# Reading a minibinder's interface with a bacterial sigma factor

Target, a bacterial RNA polymerase sigma factor: MVDGEEKILTLAIRGKASAFGSLYDHYQPRIYRFVAIKVGRREEAEDLTHQVFLNAWQNIGNYKDLGHPFSSWLYKIARNQIADYYRARRETASIDNIDPEYFAAPASVHLDLSMKMEFEHVRNAIQKLKPEYQDVIIMRFIDDIPIKEVADSLDKSEGAVKLLQHRAIKELRDILSRNNNHGPYQNS

Starting binder, 63 residues: MDLIARLYLLQLRVFKPPVSSSDGERSDKYRKMFERAMSRMLGLGFSTEEVEEFLREFEEEDE

Backbone model:
Amino acid sequence: MVDGEEKILTLAIRGKASAFGSLYDHYQPRIYRFVAIKVGRREEAEDLTHQVFLNAWQNIGNYKDLGHPFSSWLYKIARNQIADYYRARRETASIDNIDPEYFAAPASVHLDLSMKMEFEHVRNAIQKLKPEYQDVIIMRFIDDIPIKEVADSLDKSEGAVKLLQHRAIKELRDILSRNNNHGPYQNS
Amino acid sequence: MDLIARLYLLQLRVFKPPVSSSDGERSDKYRKMFERAMSRMLGLGFSTEEVEEFLREFEEEDE
Repeated sequence: MVDGEEKILTLAIRGKASAFGSLYDHYQPRIYRFVAIKVGRREEAEDLTHQVFLNAWQNIGNYKDLGHPFSSWLYKIARNQIADYYRARRETASIDNIDPEYFAAPASVHLDLSMKMEFEHVRNAIQKLKPEYQDVIIMRFIDDIPIKEVADSLDKSEGAVKLLQHRAIKELRDILSRNNNHGPYQNS
Repeated sequence: MDLIARLYLLQLRVFKPPVSSSDGERSDKYRKMFERAMSRMLGLGFSTEEVEEFLREFEEEDE
């Protein structure tokens, strides 16, 4: 949460662009991580993240703090944008077989090849989870969001989020531990 | 903390001992995966103490 966020939100709701810019600077890295893990391509993730904040800016006058954090509202927008993204891809699935690159890591990050492969392996494992499990894993463990805020973002009780979290961890553990991308040869 | 470090932390949380398993081979695999993720965090420059604190903070919140 941004220091003095209530005051900044009030100014942004009144149309002060610099106040919204402060909210953007604070929340954009969290929203980007969430989007990037779910969609896989860096350019798509950057575009969708931009669209999330454009949508938020266009609609912030209608934002009502009825006990819901601003971040929960941002995640609801992001989840809707991602759902629309996958709906559009399904509608264009007849396009000839083009394998999109699933790299979301910024070009300025100097990772060795081993780290890049492990990053892709973990991200791909998360993508095998159903969307609700993905949401909980990313929000809780990638974005470090408290259970109360995740519950608000997903319109669920804290107890329901804890249950989803346990199920998601169990399934993710099974996926990550299968080592199913190795052929009959043991390459160490 | 950048994204790659957060992914290693996720793996630490997923494979954190003790993990319920009646299969000894799976238990060894989980331990090895936890140790690998810890080694990667240390290679990024985190101390063992820093990593353990990150893991402890989440456990407190989950209660």

The site is mostly helical. Binder helix 1 lies against hydrophobic target residues including F119, V122, F141 and I142. Helix 2 reaches target E118 and S177, and helix 3 meets target R140. Nothing here is measured in a lab: all structures and outcomes are computed. Edits are always to the binder, and each trial is compared with the reference, the best design so far.

## Trial 1

Q: What follows from R to V at position 6, V to Y at 14 and F to Y at 58?

A: The modelled interface deteriorates sharply, leaving no reliable pose. Valine cannot reproduce binder R6's salt bridge to target D144, and tyrosine may be too bulky where V14 meets target R173. Binder F58 had rested on target R140 and F141.

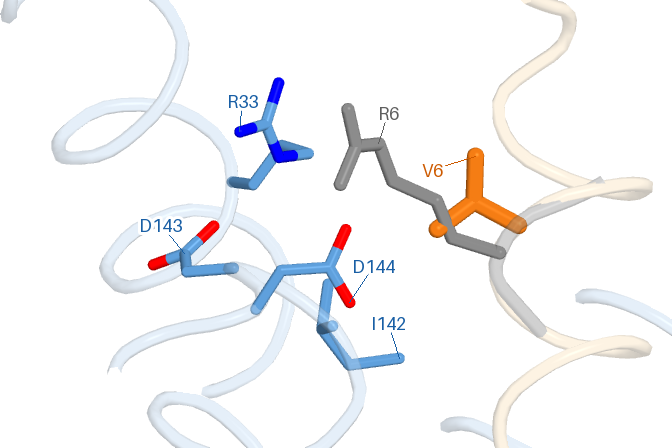
R to V at position 6, laid onto the earlier pose near target R33, I142 and D144, with the old side chain gray, the new orange and target residues blue. Here and below, any dashes link polar atoms that lie close in one sampled model; the text counts only contacts that most of the models share.

## Trial 2

Q: How do R to V at position 13, F to Y at 15 and E to K at 61 fare?

A: The variant is predicted to bind more weakly. Its pose shifts, and reversing the charge at 61 removes a salt bridge to target R140, a plausible cause. Binder V13 loses arginine's hydrogen bond to the target F141 backbone, while Y15 keeps target L176 but loses R173.

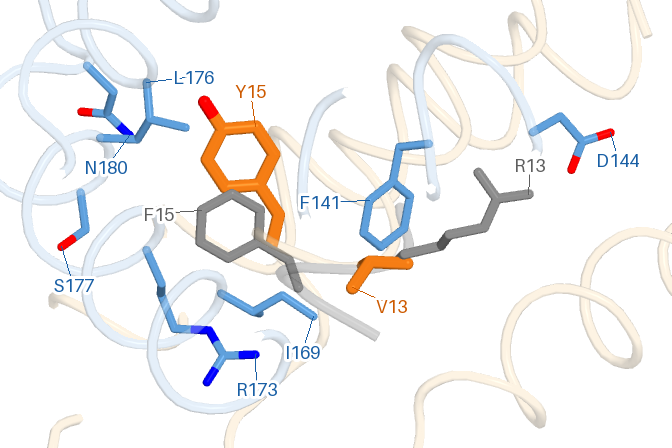
R to V at position 13 and F to Y at 15, near target F141, I169 and L176.

## Trial 3

Q: What about L to Y at position 3, V to G at 14 and R to N at 36?

A: These edits are predicted to be severely damaging, and no dependable pose emerges. Glycine removes the side chain against target R173 and may loosen helix 1. Binder L3 had contacted target R33 and F119, whereas R36 only grazed target E118.

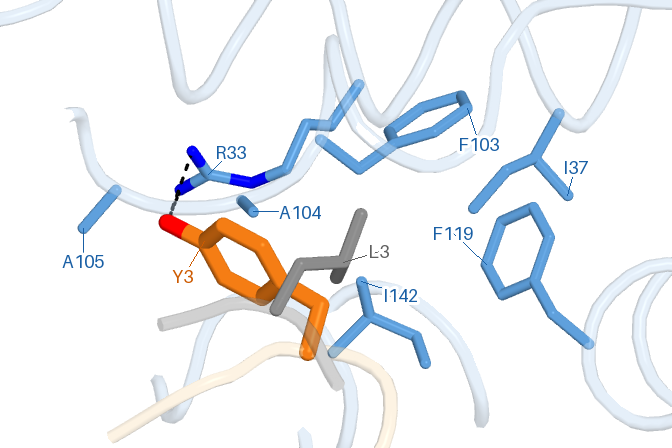
L to Y at position 3, near target R33, F119 and I142.

## Trial 4

Q: What is the effect of R to Q at position 6, L to M at 7 and F to L at 15?

A: The modelled interface deteriorates. Binder M7 gains target R123 and I142, but neutral Q6 loses the salt bridge to target D144, and the smaller L15 leaves target L176. The losses seem to outweigh methionine's reach.

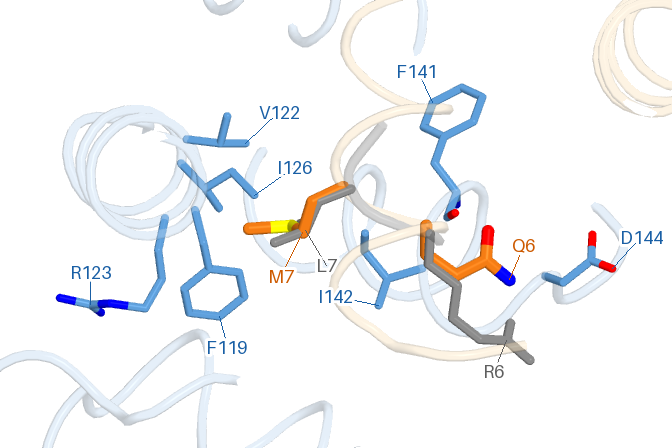
L to M at position 7 and R to Q at 6, near target F119, I142 and D144.

## Trial 5

Q: What comes of L to W at position 7, Y to E at 30 and R to F at 40?

A: The variant is predicted to bind far more weakly. Binder W7 reaches more target residues, including I37 and F103, but its neighbour L3 loses target F119, suggesting crowding. Binder F40 forfeits arginine's bonds to target S114 and E118, and E30 scarcely reaches target R173, where tyrosine had rested.

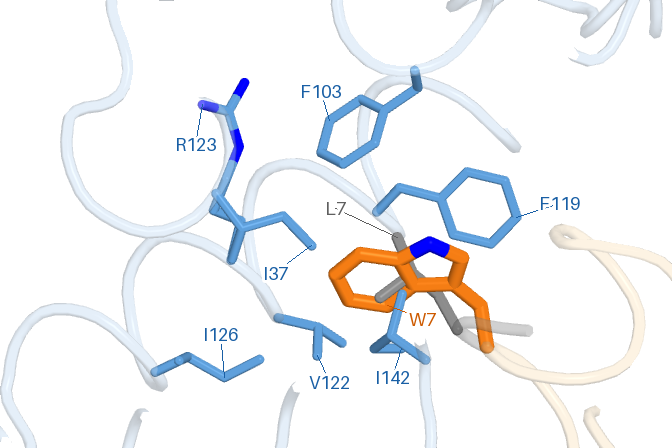
L to W at position 7, near target I37, F103, F119 and V122.

## Trial 6

Q: How do R to W at position 6, Y to L at 30 and D to Q at 62 turn out?

A: The predicted damage is large, with no trustworthy pose. The edits remove the charges behind two salt bridges, binder R6 to target D144 and binder D62 to target R140, along with the ring against target R173. Any of these could matter.

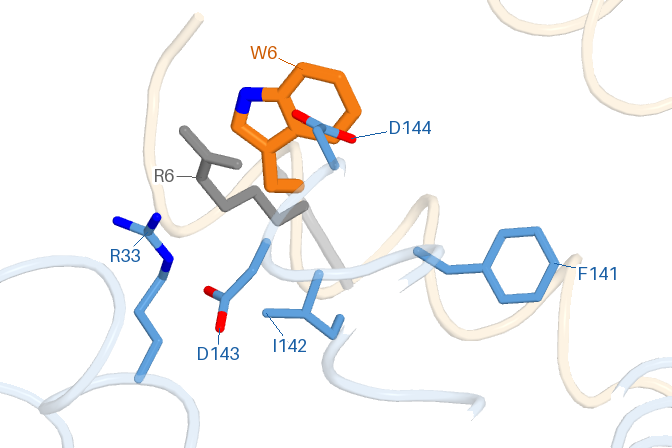
R to W at position 6, laid onto the earlier pose near target R33, I142 and D144.

## Trial 7

Q: What happens with F to V at position 15, M to T at 33 and E to F at 61?

A: The modelled interface deteriorates badly, and the binder cannot be placed reliably. Binder F15 and M33 both covered target L176, which shorter side chains may fail to reach. Phenylalanine also cannot replace E61's salt bridge to target R140.

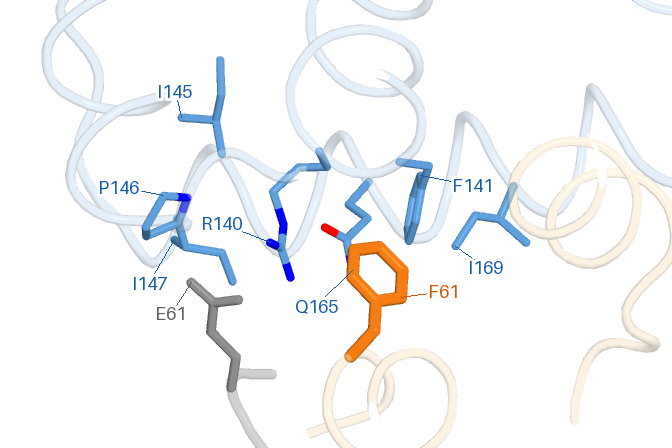
E to F at position 61, laid onto the earlier pose near target R140, P146 and I147.

## Trial 8

Q: What follows from L to W at position 3, L to V at 7 and K to Y at 29?

A: The variant is predicted to bind more tightly and becomes the reference. Binder W3 keeps target R33 and F119 and spreads onto a largely nonpolar patch including I37, P106 and I142. One helical turn away, V7 retains target F119 and V122, perhaps leaving room for the tryptophan. Binder Y29 adds target N180 and a hydrogen bond to the L176 backbone. No single edit can be credited.

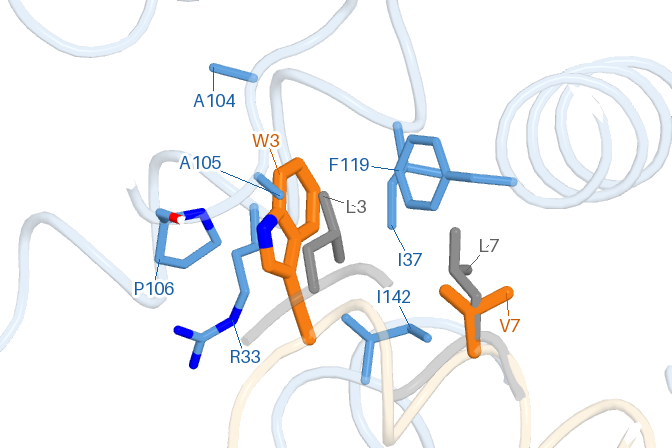
L to W at position 3 and L to V at 7, near target R33, I37, P106 and F119.

## Trial 9

Q: How do V to A at position 14, P to L at 18 and R to E at 26 fare?

A: They are predicted to be highly damaging, leaving the pose uncertain. Alanine probably underfills the space V14 occupies against target L172 and R173. Binder R26's salt bridge to target D174 gives way to two like charges, while P18 had no consistent contact to lose.

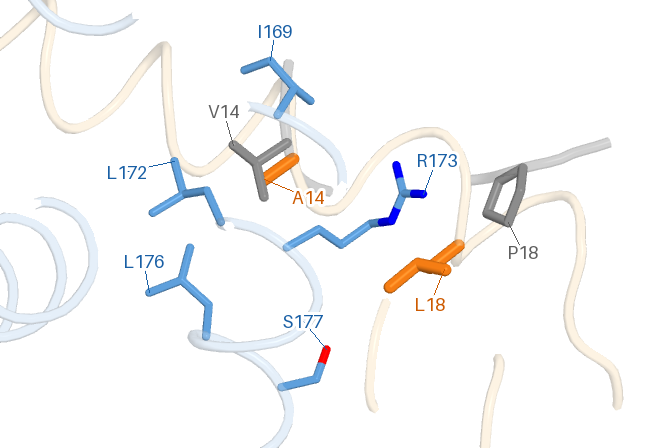
V to A at position 14 and P to L at 18, near target L172, R173 and L176.

## Trial 10

Q: What about D to S at position 2, R to F at 13 and F to R at 58?

A: The modelled interface deteriorates. Binder S2, in a loop, loses target V109. Binder F13 keeps target F141 and I169 while removing a positive charge near R173. Binder R58 pairs with target D144 but sits near positive R140, and R6 loses its own D144 bridge. These mixed changes leave the cause unclear.

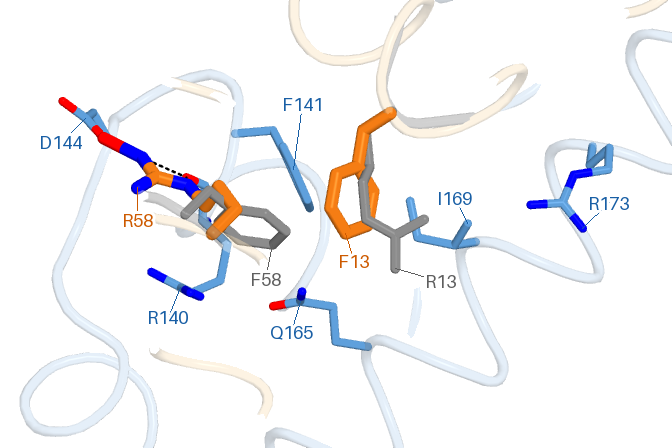
F to R at position 58 and R to F at 13, near target R140, F141, D144 and I169.

## Trial 11

Q: What comes of V to A at position 7, Y to F at 8 and R to N at 40?

A: Predicted binding is much weaker, with no reliable pose. The edits remove binder Y8's hydroxyl and R40's charge, both of which engage target E118, possibly leaving that acid unsatisfied. Alanine also offers less surface to target F119 and V122.

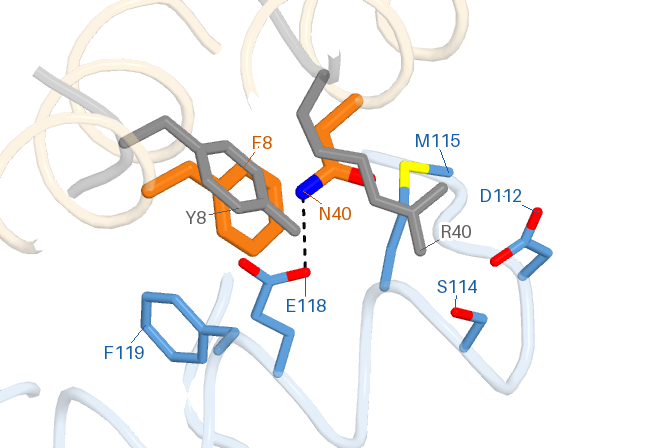
R to N at position 40 and Y to F at 8, near target S114, M115 and E118.

## Trial 12

Q: What is the effect of R to F at position 13, P to L at 18 and F to R at 58?

A: The edits are predicted to be advantageous, and this becomes the reference. Binder F13 lies on target F141 and I169, R58 pairs with target D144, and both L18 and the F13 backbone now engage target R173. Trial 10 shares the edits at 13 and 58, so the difference lies in adding L18, keeping D2, or both.

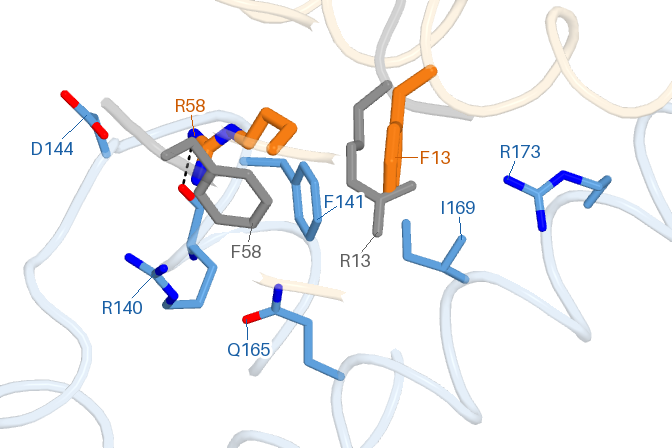
R to F at position 13 and F to R at 58, near target F141, D144, I169 and R173.

## Trial 13

Q: How do L to A at position 12, V to A at 14 and E to D at 61 turn out?

A: The modelled interface deteriorates greatly. Binder A14 keeps its backbone hydrogen bond to target R173 but loses valine's packing against L172, R173 and L176. That is the likeliest cause, since D61 still pairs with target R140 and position 12 has no lasting contact before or after.

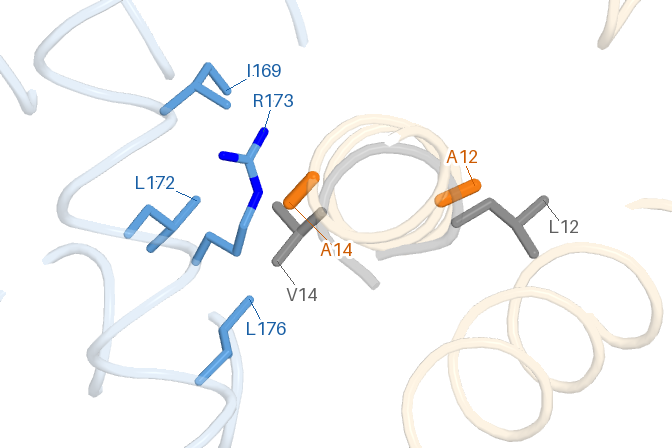
V to A at position 14 and L to A at 12, near target L172, R173 and L176.

## Trial 14

Q: What happens with Y to Q at position 29, Y to D at 30 and E to F at 61?

A: The variant is predicted to bind more weakly. The pose shifts, and binder F61 trades the salt bridge to target R140 for contact with K162, Q165 and H166, polar partners for a nonpolar ring. Binder D30 only brushes target S177, which tyrosine had covered, and Q29 adds little.

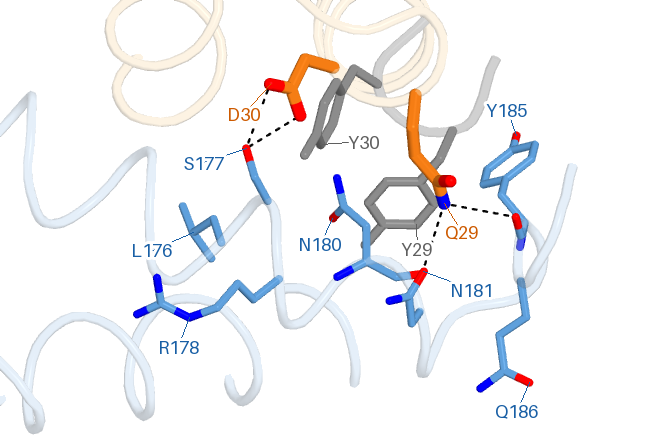
Y to Q at position 29 and Y to D at 30, near target S177, N180 and N181.

## Trial 15

Q: What follows from Q to K at position 11, R to Y at 26 and E to S at 61?

A: The edits are predicted to be very damaging. Binder S61 offers target R140 a hydrogen bond in place of a salt bridge, and K11 brings a charge against hydrophobic target V122. Binder Y26 gains target P184 and Y185, apparently without compensating.

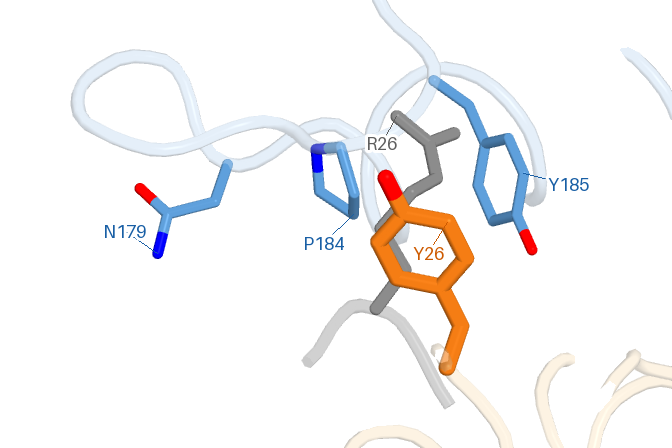
R to Y at position 26, near target N179, P184 and Y185.

## Trial 16

Q: How do F to Y at position 15, V to I at 19 and E to D at 61 fare?

A: The modelled interface improves, making this the reference. Binder D61 keeps target R140 and adds a salt bridge to K162 and a hydrogen bond to Q165. Binder Y15 rests on target L176 and hydrogen bonds to H121, while I19 makes no regular contact. Both Y15 and D61 appeared in earlier setbacks, so their value may depend on the accompanying residues.

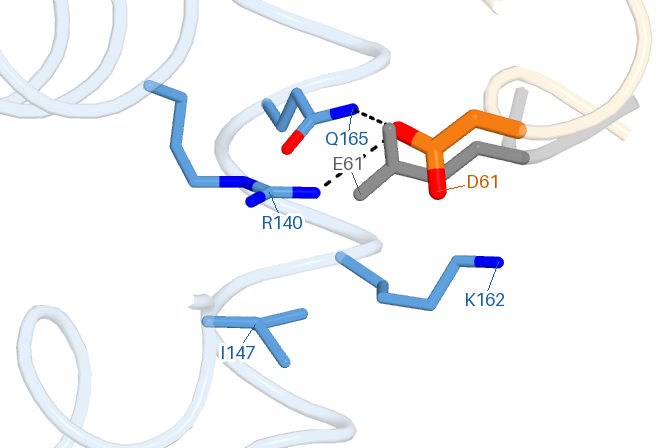
E to D at position 61, near target R140, K162 and Q165.

## What the predictions favor

The best design carries the edits of trials 8, 12 and 16, and its confidently modelled interface is far better than the start's.

Final binder: MDWIARVYLLQLFVYKPLISSSDGERSDYYRKMFERAMSRMLGLGFSTEEVEEFLREREEDDE

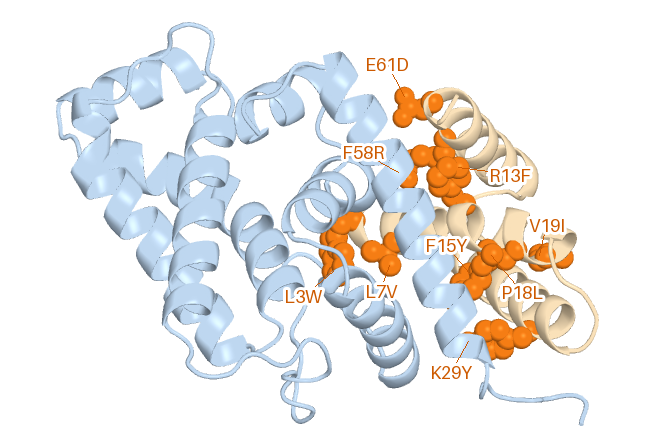
The whole final complex, with the target pale blue, the binder pale orange and side chains that differ from the start as orange spheres.

Because edits always come in groups, these preferences are inferences. The predictions favor a hydrophobic face on binder helix 1: large W3 beside compact V7 at target F119, L10 and F13 at target F141, and V14 against target L172, R173 and L176. Tyrosine suits binder position 15, between target H121 and L176, and position 30, at target S177.

Around this core, they favor complementary polar groups: binder Y8, R36 and R40 at target E118, R6 near target D144, and an acid at 61, with aspartate reaching target R140 and K162.

They argue against shrinking or enlarging binder V14, tryptophan or alanine at 7, and removing the charges at 6, 40 or 61. Extra contacts are not expected to help when they come at the cost of this core or its charge pairs.